The target is a DNA-binding helix-turn-helix protein: MKEKNYAKLRGRTIEKGMSQKDVAKQIGMSETTYSLKLNGRYPFKQSEMQKIINLLSIPVDEIGSYFFTQKV

The starting nanobody, numbered sequentially along its chain: QVQLQESGGGLVQPGGSLRLSCAASGSVSSIFGMGWYRQAPGKQRELVAAIYLGFLPAYADSVKGRFTISRDNAKNTVYLQMNSLKPEDTAVYYCTAFLTSSGEQYWGQGTQVTVSS

Predicted structure:
Amino acid sequence: MKEKNYAKLRGRTIEKGMSQKDVAKQIGMSETTYSLKLNGRYPFKQSEMQKIINLLSIPVDEIGSYFFTQKV
Amino acid sequence: QVQLQESGGGLVQPGGSLRLSCAASGSVSSIFGMGWYRQAPGKQRELVAAIYLGFLPAYADSVKGRFTISRDNAKNTVYLQMNSLKPEDTAVYYCTAFLTSSGEQYWGQGTQVTVSS
Repeated sequence: MKEKNYAKLRGRTIEKGMSQKDVAKQIGMSETTYSLKLNGRYPFKQSEMQKIINLLSIPVDEIGSYFFTQKV
Repeated sequence: QVQLQESGGGLVQPGGSLRLSCAASGSVSSIFGMGWYRQAPGKQRELVAAIYLGFLPAYADSVKGRFTISRDNAKNTVYLQMNSLKPEDTAVYYCTAFLTSSGEQYWGQGTQVTVSS
């Protein structure tokens, strides 16, 4: 079951005063592609996760909760 | 999908050391991070240490300065060196892996660490 809406990531983006368009631009991705990934249509690549983590200053001990669902 | 196999747990006296190992197999090319969580009886599973590609390791405050996580990418193996062990470190230690291809976190079966005088 795929419930990837990235609620924490979306919340962090707002907290940093950025739009989805702003994030996409800063990480070198089209807004359309970023939206598809945020909606769970396609997975983020490792390099894309690294860029987002750095851009939004995500604490390293919270990376797991921002990007990954616990396997049941 | 990955399979995680922990080893290195056991019984040790306070002040002692143990080294945990966790080898990953299966879809290992998509592993973004690996780490260790622990669960003591009657408590929730808590982060001990994690290492993600491109970032310095993260540690729980209770283990900083005593535990060191390291990763051998060629072997897809993560290690936890545990020094200056205390009775409160007693728990089942679980290896975990974070896969970009699935967006999911996977768990090993766990290994018991007991620190007792």

All structures and binding changes described here are computational predictions, and none has been checked by experiment.

## Design 1: positions 104 and 106

With E to R at position 104 and Y to F at position 106, both in CDR3, predicted affinity is lower. The salt bridge to target K71 disappears, as do the packing of binder 106 and the backbone hydrogen bond of binder Q105 with that lysine. Like charges may repel here, though neither replacement is isolated. The starting design remains the incumbent.

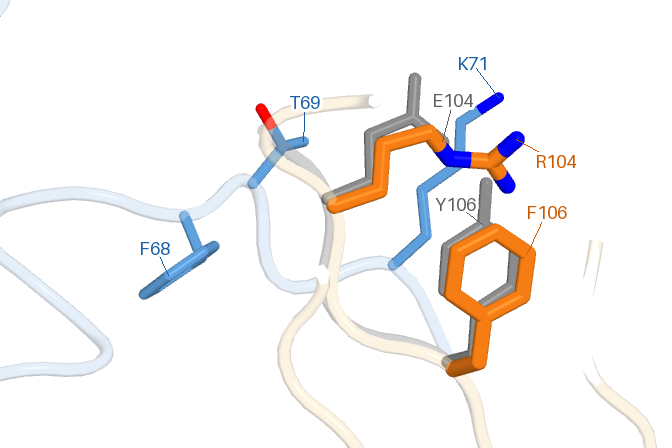
E to R at 104 and Y to F at 106 near target F68, T69 and K71, with old side chains gray, new ones orange and target residues blue. Here and below, any dashes link polar atoms that lie close in one sampled model; the text goes by what most predictions agree on, which may be fewer bonds.

## Design 2: positions 100 and 103

T to F at position 100 and G to E at position 103, in CDR3, are expected to give a much weaker binder. Binder F100 still lies against target Q46 and M49. Binder E103 reaches target Y6, P43, F44 and M49, but backbone hydrogen bonds from binder 103 to target K4 and binder I31 to target Q46 vanish. The added bulk may strain the fit. The incumbent stays.

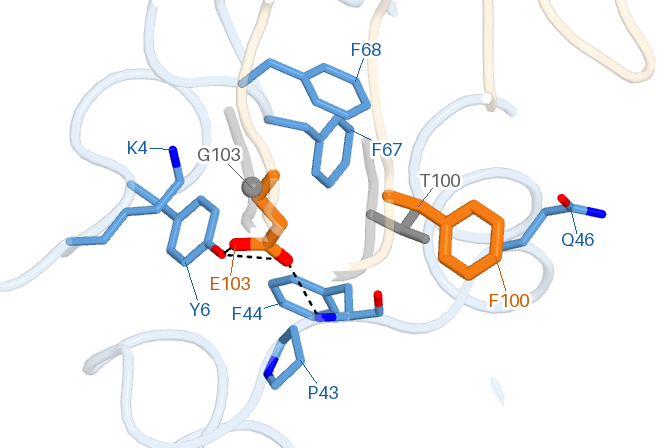
T to F at 100 and G to E at 103, with target K4, Y6, P43, F44 and Q46.

## Design 3: positions 98 and 103

Combining F to R at position 98 with G to V at position 103, in CDR3, is predicted to be strongly deleterious. No reliable complex emerges. Burying a charge where binder F98 met target G64 and F68 could be costly, as could restricting the glycine backbone that bonded to target K4 and T69. Neither is kept.

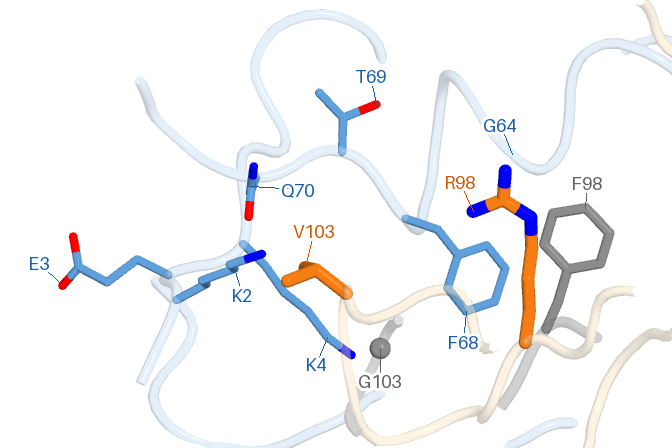
F to R at 98 and G to V at 103, with target K4, G64, F68 and T69.

## Design 4: position 99

L to V at position 99, in CDR3, is predicted to be neutral. Either side chain only grazes target F68, so little seems to depend on its length, although binder T100 now packs there. The incumbent is unchanged.

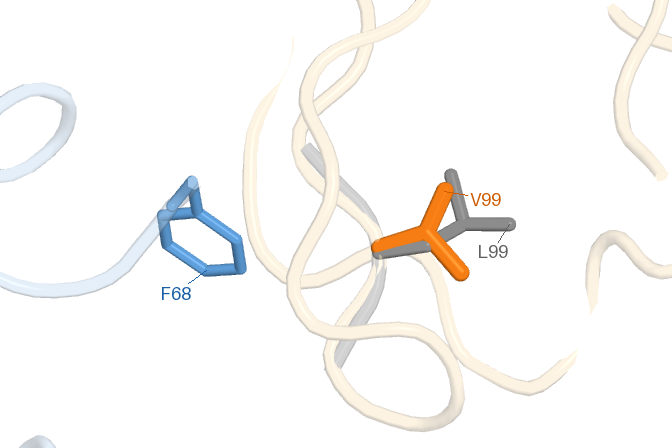
L to V at 99 beside target F68.

## Design 5: position 106

Y to H at position 106 leaves predicted affinity about level. The histidine gives up the tyrosine's packing on target K71, while binder W107 gains a hydrogen bond to that lysine's backbone, perhaps compensating. The tyrosine stays.

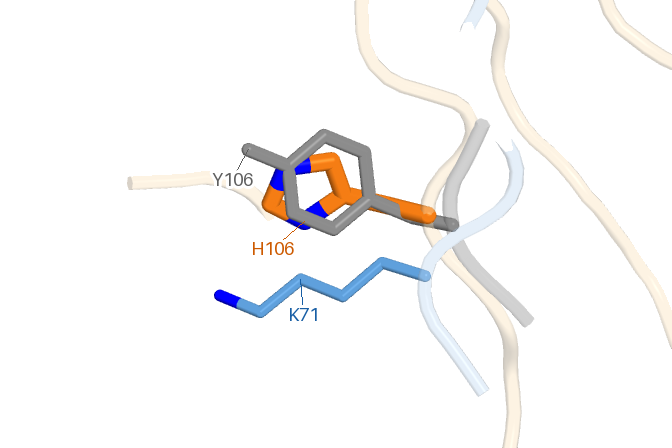
Y to H at 106 beside target K71.

## Design 6: positions 55 and 103

Predicted affinity is far lower with F to V at position 55, in CDR2, and G to Q at position 103. The binder's placement becomes uncertain. Valine probably cannot cover target Q50, I53, N54, V60 and I63 as the ring did, but losing the glycine may also matter. Both are dropped.

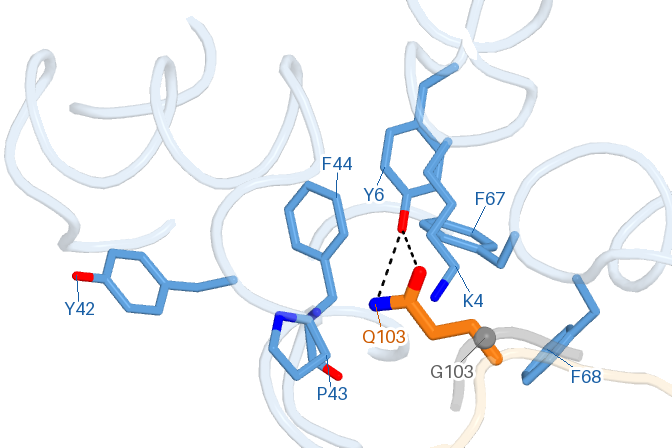
G to Q at 103, with target K4, Y6, P43, F44 and F68.

## Design 7: position 52

Y to F at position 52, in CDR2, is expected to make a stronger binder. The ring keeps its packing on target V60 and I63, while the hydrogen bond to the backbone of target G64 goes. Plausibly that bond never repaid the cost of stripping water from the hydroxyl beside this greasy patch. This design becomes the incumbent.

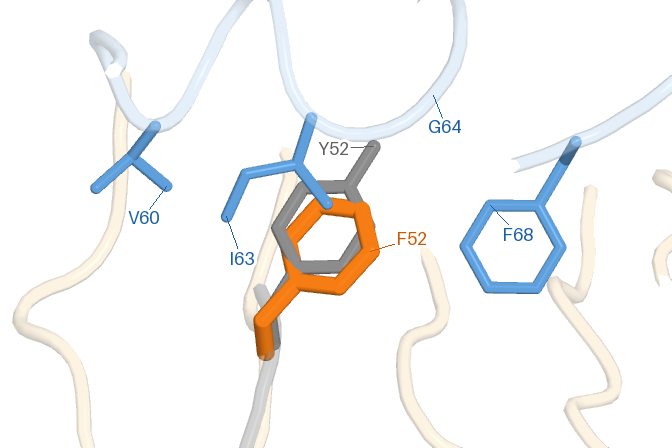
Y to F at 52, with target V60, I63, G64 and F68.

## Design 8: positions 32 and 52

F to W at position 32, in CDR1, together with F to H at position 52 is predicted to be highly deleterious. With no trustworthy pose, explanations are tentative. Tryptophan may overfill the space among target Q46, M49, Q50, I53 and F68, and histidine may be too polar for target V60 and I63. Both phenylalanines stay.

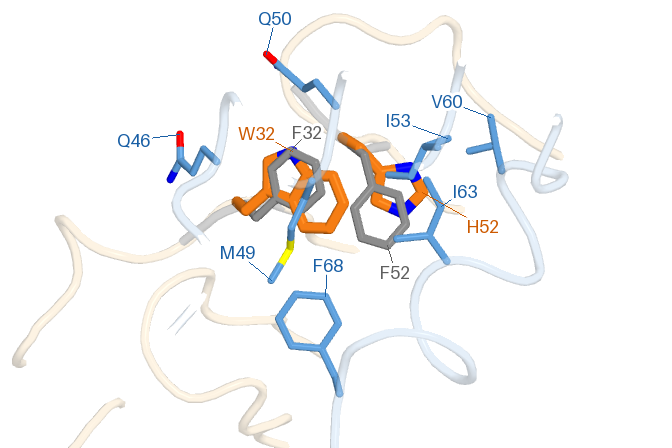
F to W at 32 and F to H at 52, laid onto the earlier design's pose, with target M49, I53, V60, I63 and F68.

## Design 9: positions 98 and 99

With F to Y at position 98 and L to V at position 99, predicted affinity is higher. Binder Y98 still rests on target G64 and F68, and binder V99 stays peripheral. At target Q46, binder L53 gains packing and binder I31 loses its hydrogen bond. The valine alone was neutral earlier, which points toward the tyrosine, though the contacts offer no clear reason. Both enter the incumbent.

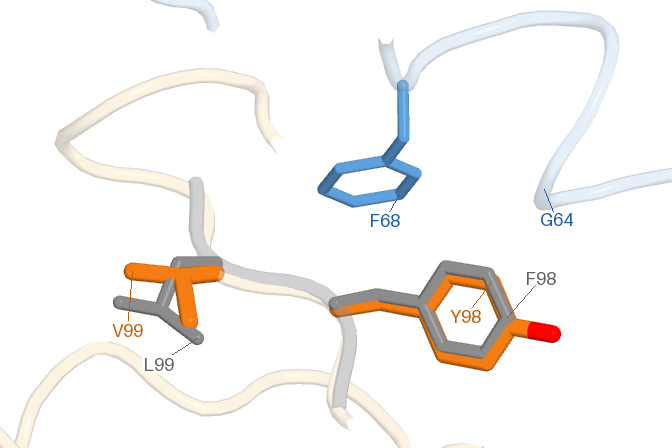
F to Y at 98 and L to V at 99, with target G64 and F68.

## Design 10: position 55

F to L at position 55 is expected to yield a much weaker binder. Leucine holds target I53 and V60 but no longer reaches target Q50 and N54. Hydrophobicity alone seems insufficient where a broad ring can lie along the helix. The incumbent stands.

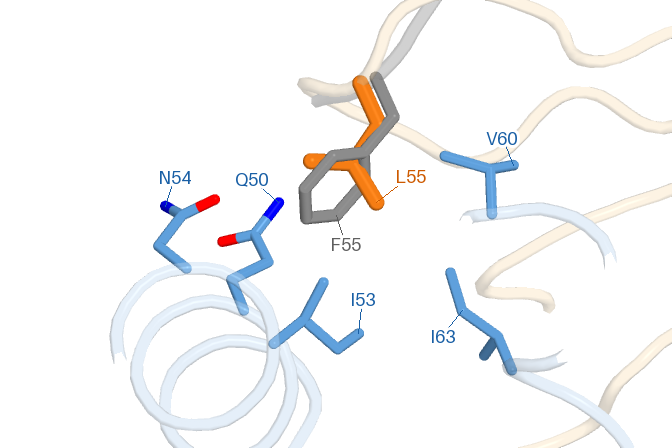
F to L at 55, with target Q50, I53, N54 and V60.

## Design 11: positions 32 and 53

Predicted affinity is much lower after F to I at position 32 and L to Y at position 53, in CDR2. Binder I32 falls short of target Q50 and I53. Binder Y53 retains the backbone hydrogen bond to target Q50 but leaves target Q46. Either loss could loosen the grip on this helix, and neither replacement is kept.

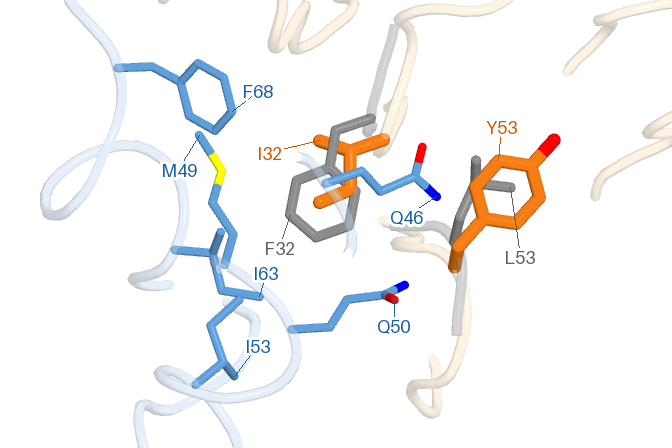
F to I at 32 and L to Y at 53, with target Q46, M49, Q50 and I53.

## Design 12: positions 53 and 104

L to T at position 53 with E to L at position 104 is predicted to be beneficial. Binder T53 preserves the leucine's contacts with target Q46 and Q50. Binder L104 surrenders the salt bridge but packs on target T69 and K71. Nonpolar contact along the lysine may be worth as much as the charge pair, although the credit cannot be divided between the replacements. This is the new incumbent.

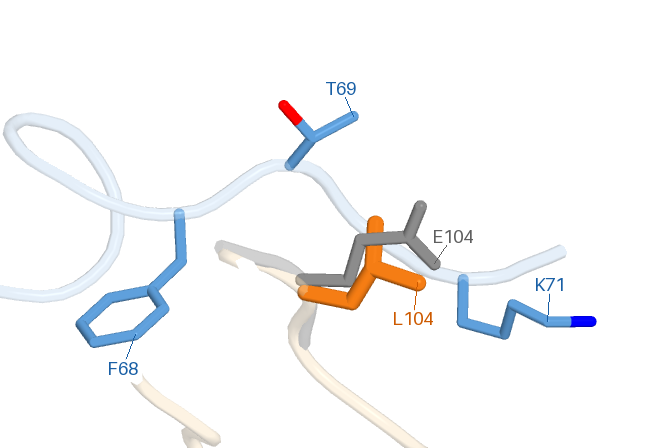
E to L at 104, with target F68, T69 and K71.

## Design 13: position 32

For F to Y at position 32, predicted affinity is lower. The ring loses target Q50, binder T53 disengages from target Q46 and Q50, and binder F52 leaves target V60. The hydroxyl apparently unsettles a closely fitted site and its CDR2 neighbours. The incumbent holds.

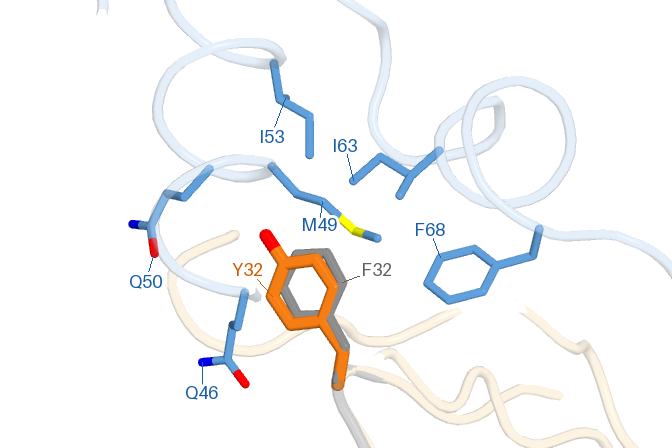
F to Y at 32, with target Q46, M49, Q50, I53 and F68.

## Design 14: positions 98 and 104

Y to L at position 98 and L to E at position 104 are expected to produce a far weaker binder, despite new hydrogen bonds from binder Q105 and W107 to target Q70. Binder L98 still meets target G64 and F68, perhaps less snugly than a ring. Binder E104 loses target T69 without restoring the salt bridge. Neither is adopted.

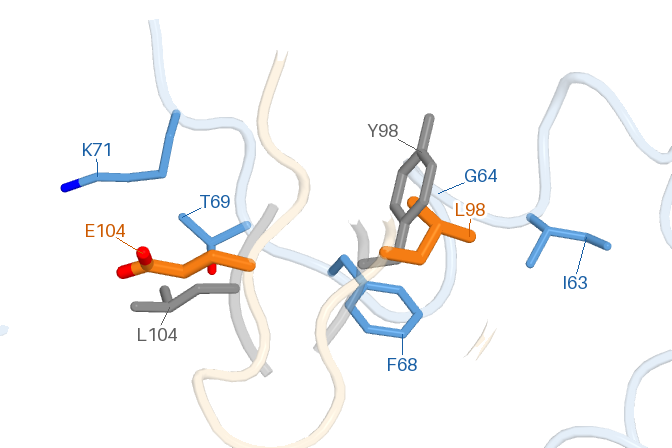
Y to L at 98 and L to E at 104, with target G64, F68, T69 and K71.

## Design 15: position 32

F to L at position 32 is predicted to be deleterious. Leucine misses target I53, and binder T53 slips off target Q46. With tyrosine also disfavored, the site appears to prefer phenylalanine's reach without a polar tip. The incumbent is retained.

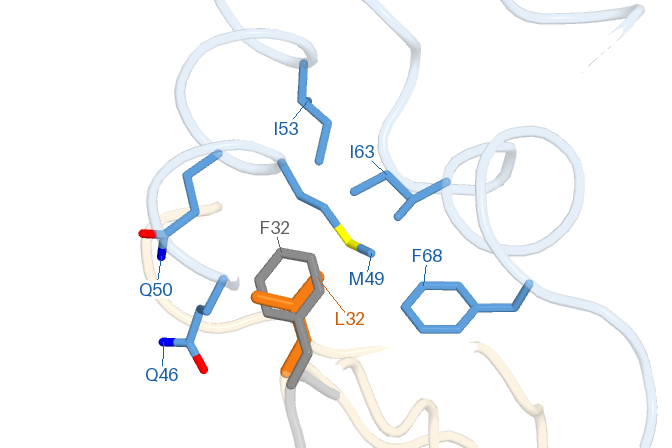
F to L at 32, with target Q46, M49, Q50, I53 and F68.

## Design 16: position 28

V to T at position 28, in CDR1, leaves predicted affinity essentially unchanged. Neither of these similarly shaped residues makes lasting contact with the target, which probably explains the indifference. The valine stays.

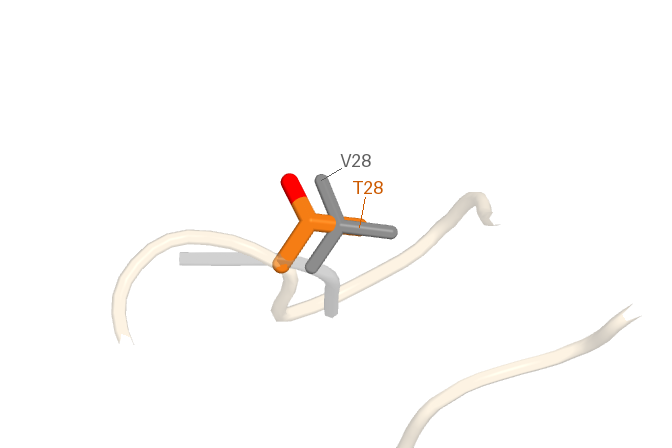
V to T at 28, with no target residue close enough to draw.

## What the target wants

The best is design 12, expected to be a much stronger binder than the start. It carries Y to F at 52, L to T at 53, F to Y at 98, L to V at 99 and E to L at 104.

Its sequence is: QVQLQESGGGLVQPGGSLRLSCAASGSVSSIFGMGWYRQAPGKQRELVAAIFTGFLPAYADSVKGRFTISRDNAKNTVYLQMNSLKPEDTAVYYCTAYVTSSGLQYWGQGTQVTVSS

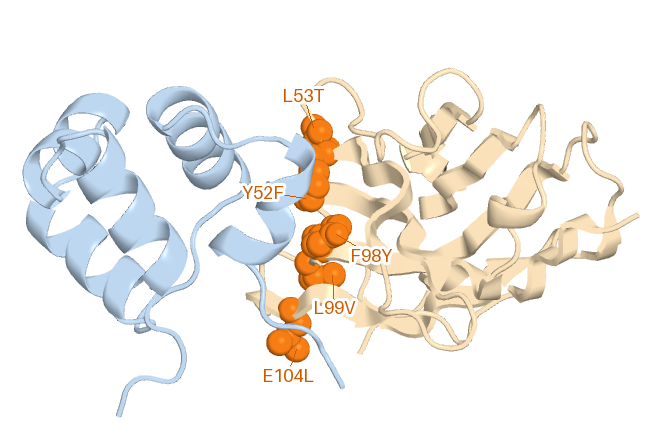
The whole final complex, with the target pale blue, the binder pale orange and side chains that differ from the start as orange spheres.

The predictions favor aromatic rings over the target's helices: phenylalanine at binder 32 against target M49, I53 and F68, at binder 52 against target V60 and I63, and at binder 55 along target Q50, I53 and N54. Tyrosine appears to suit binder 98, over target G64 and F68. Binder G103 and Q105 hold the target's T69 to K71 stretch through backbone hydrogen bonds, and leucine at binder 104 is favored in combination with threonine at 53. Binder positions 28, 99 and 106 tolerate the modest replacements tested alone.

The predictions argue against swapping the rings at binder 32, 55 or 98 for aliphatic side chains, and against a hydroxyl at 32 or 52. Arginine at binder 98 or 104 and any replacement of binder G103 also look risky, though these appear only alongside other changes.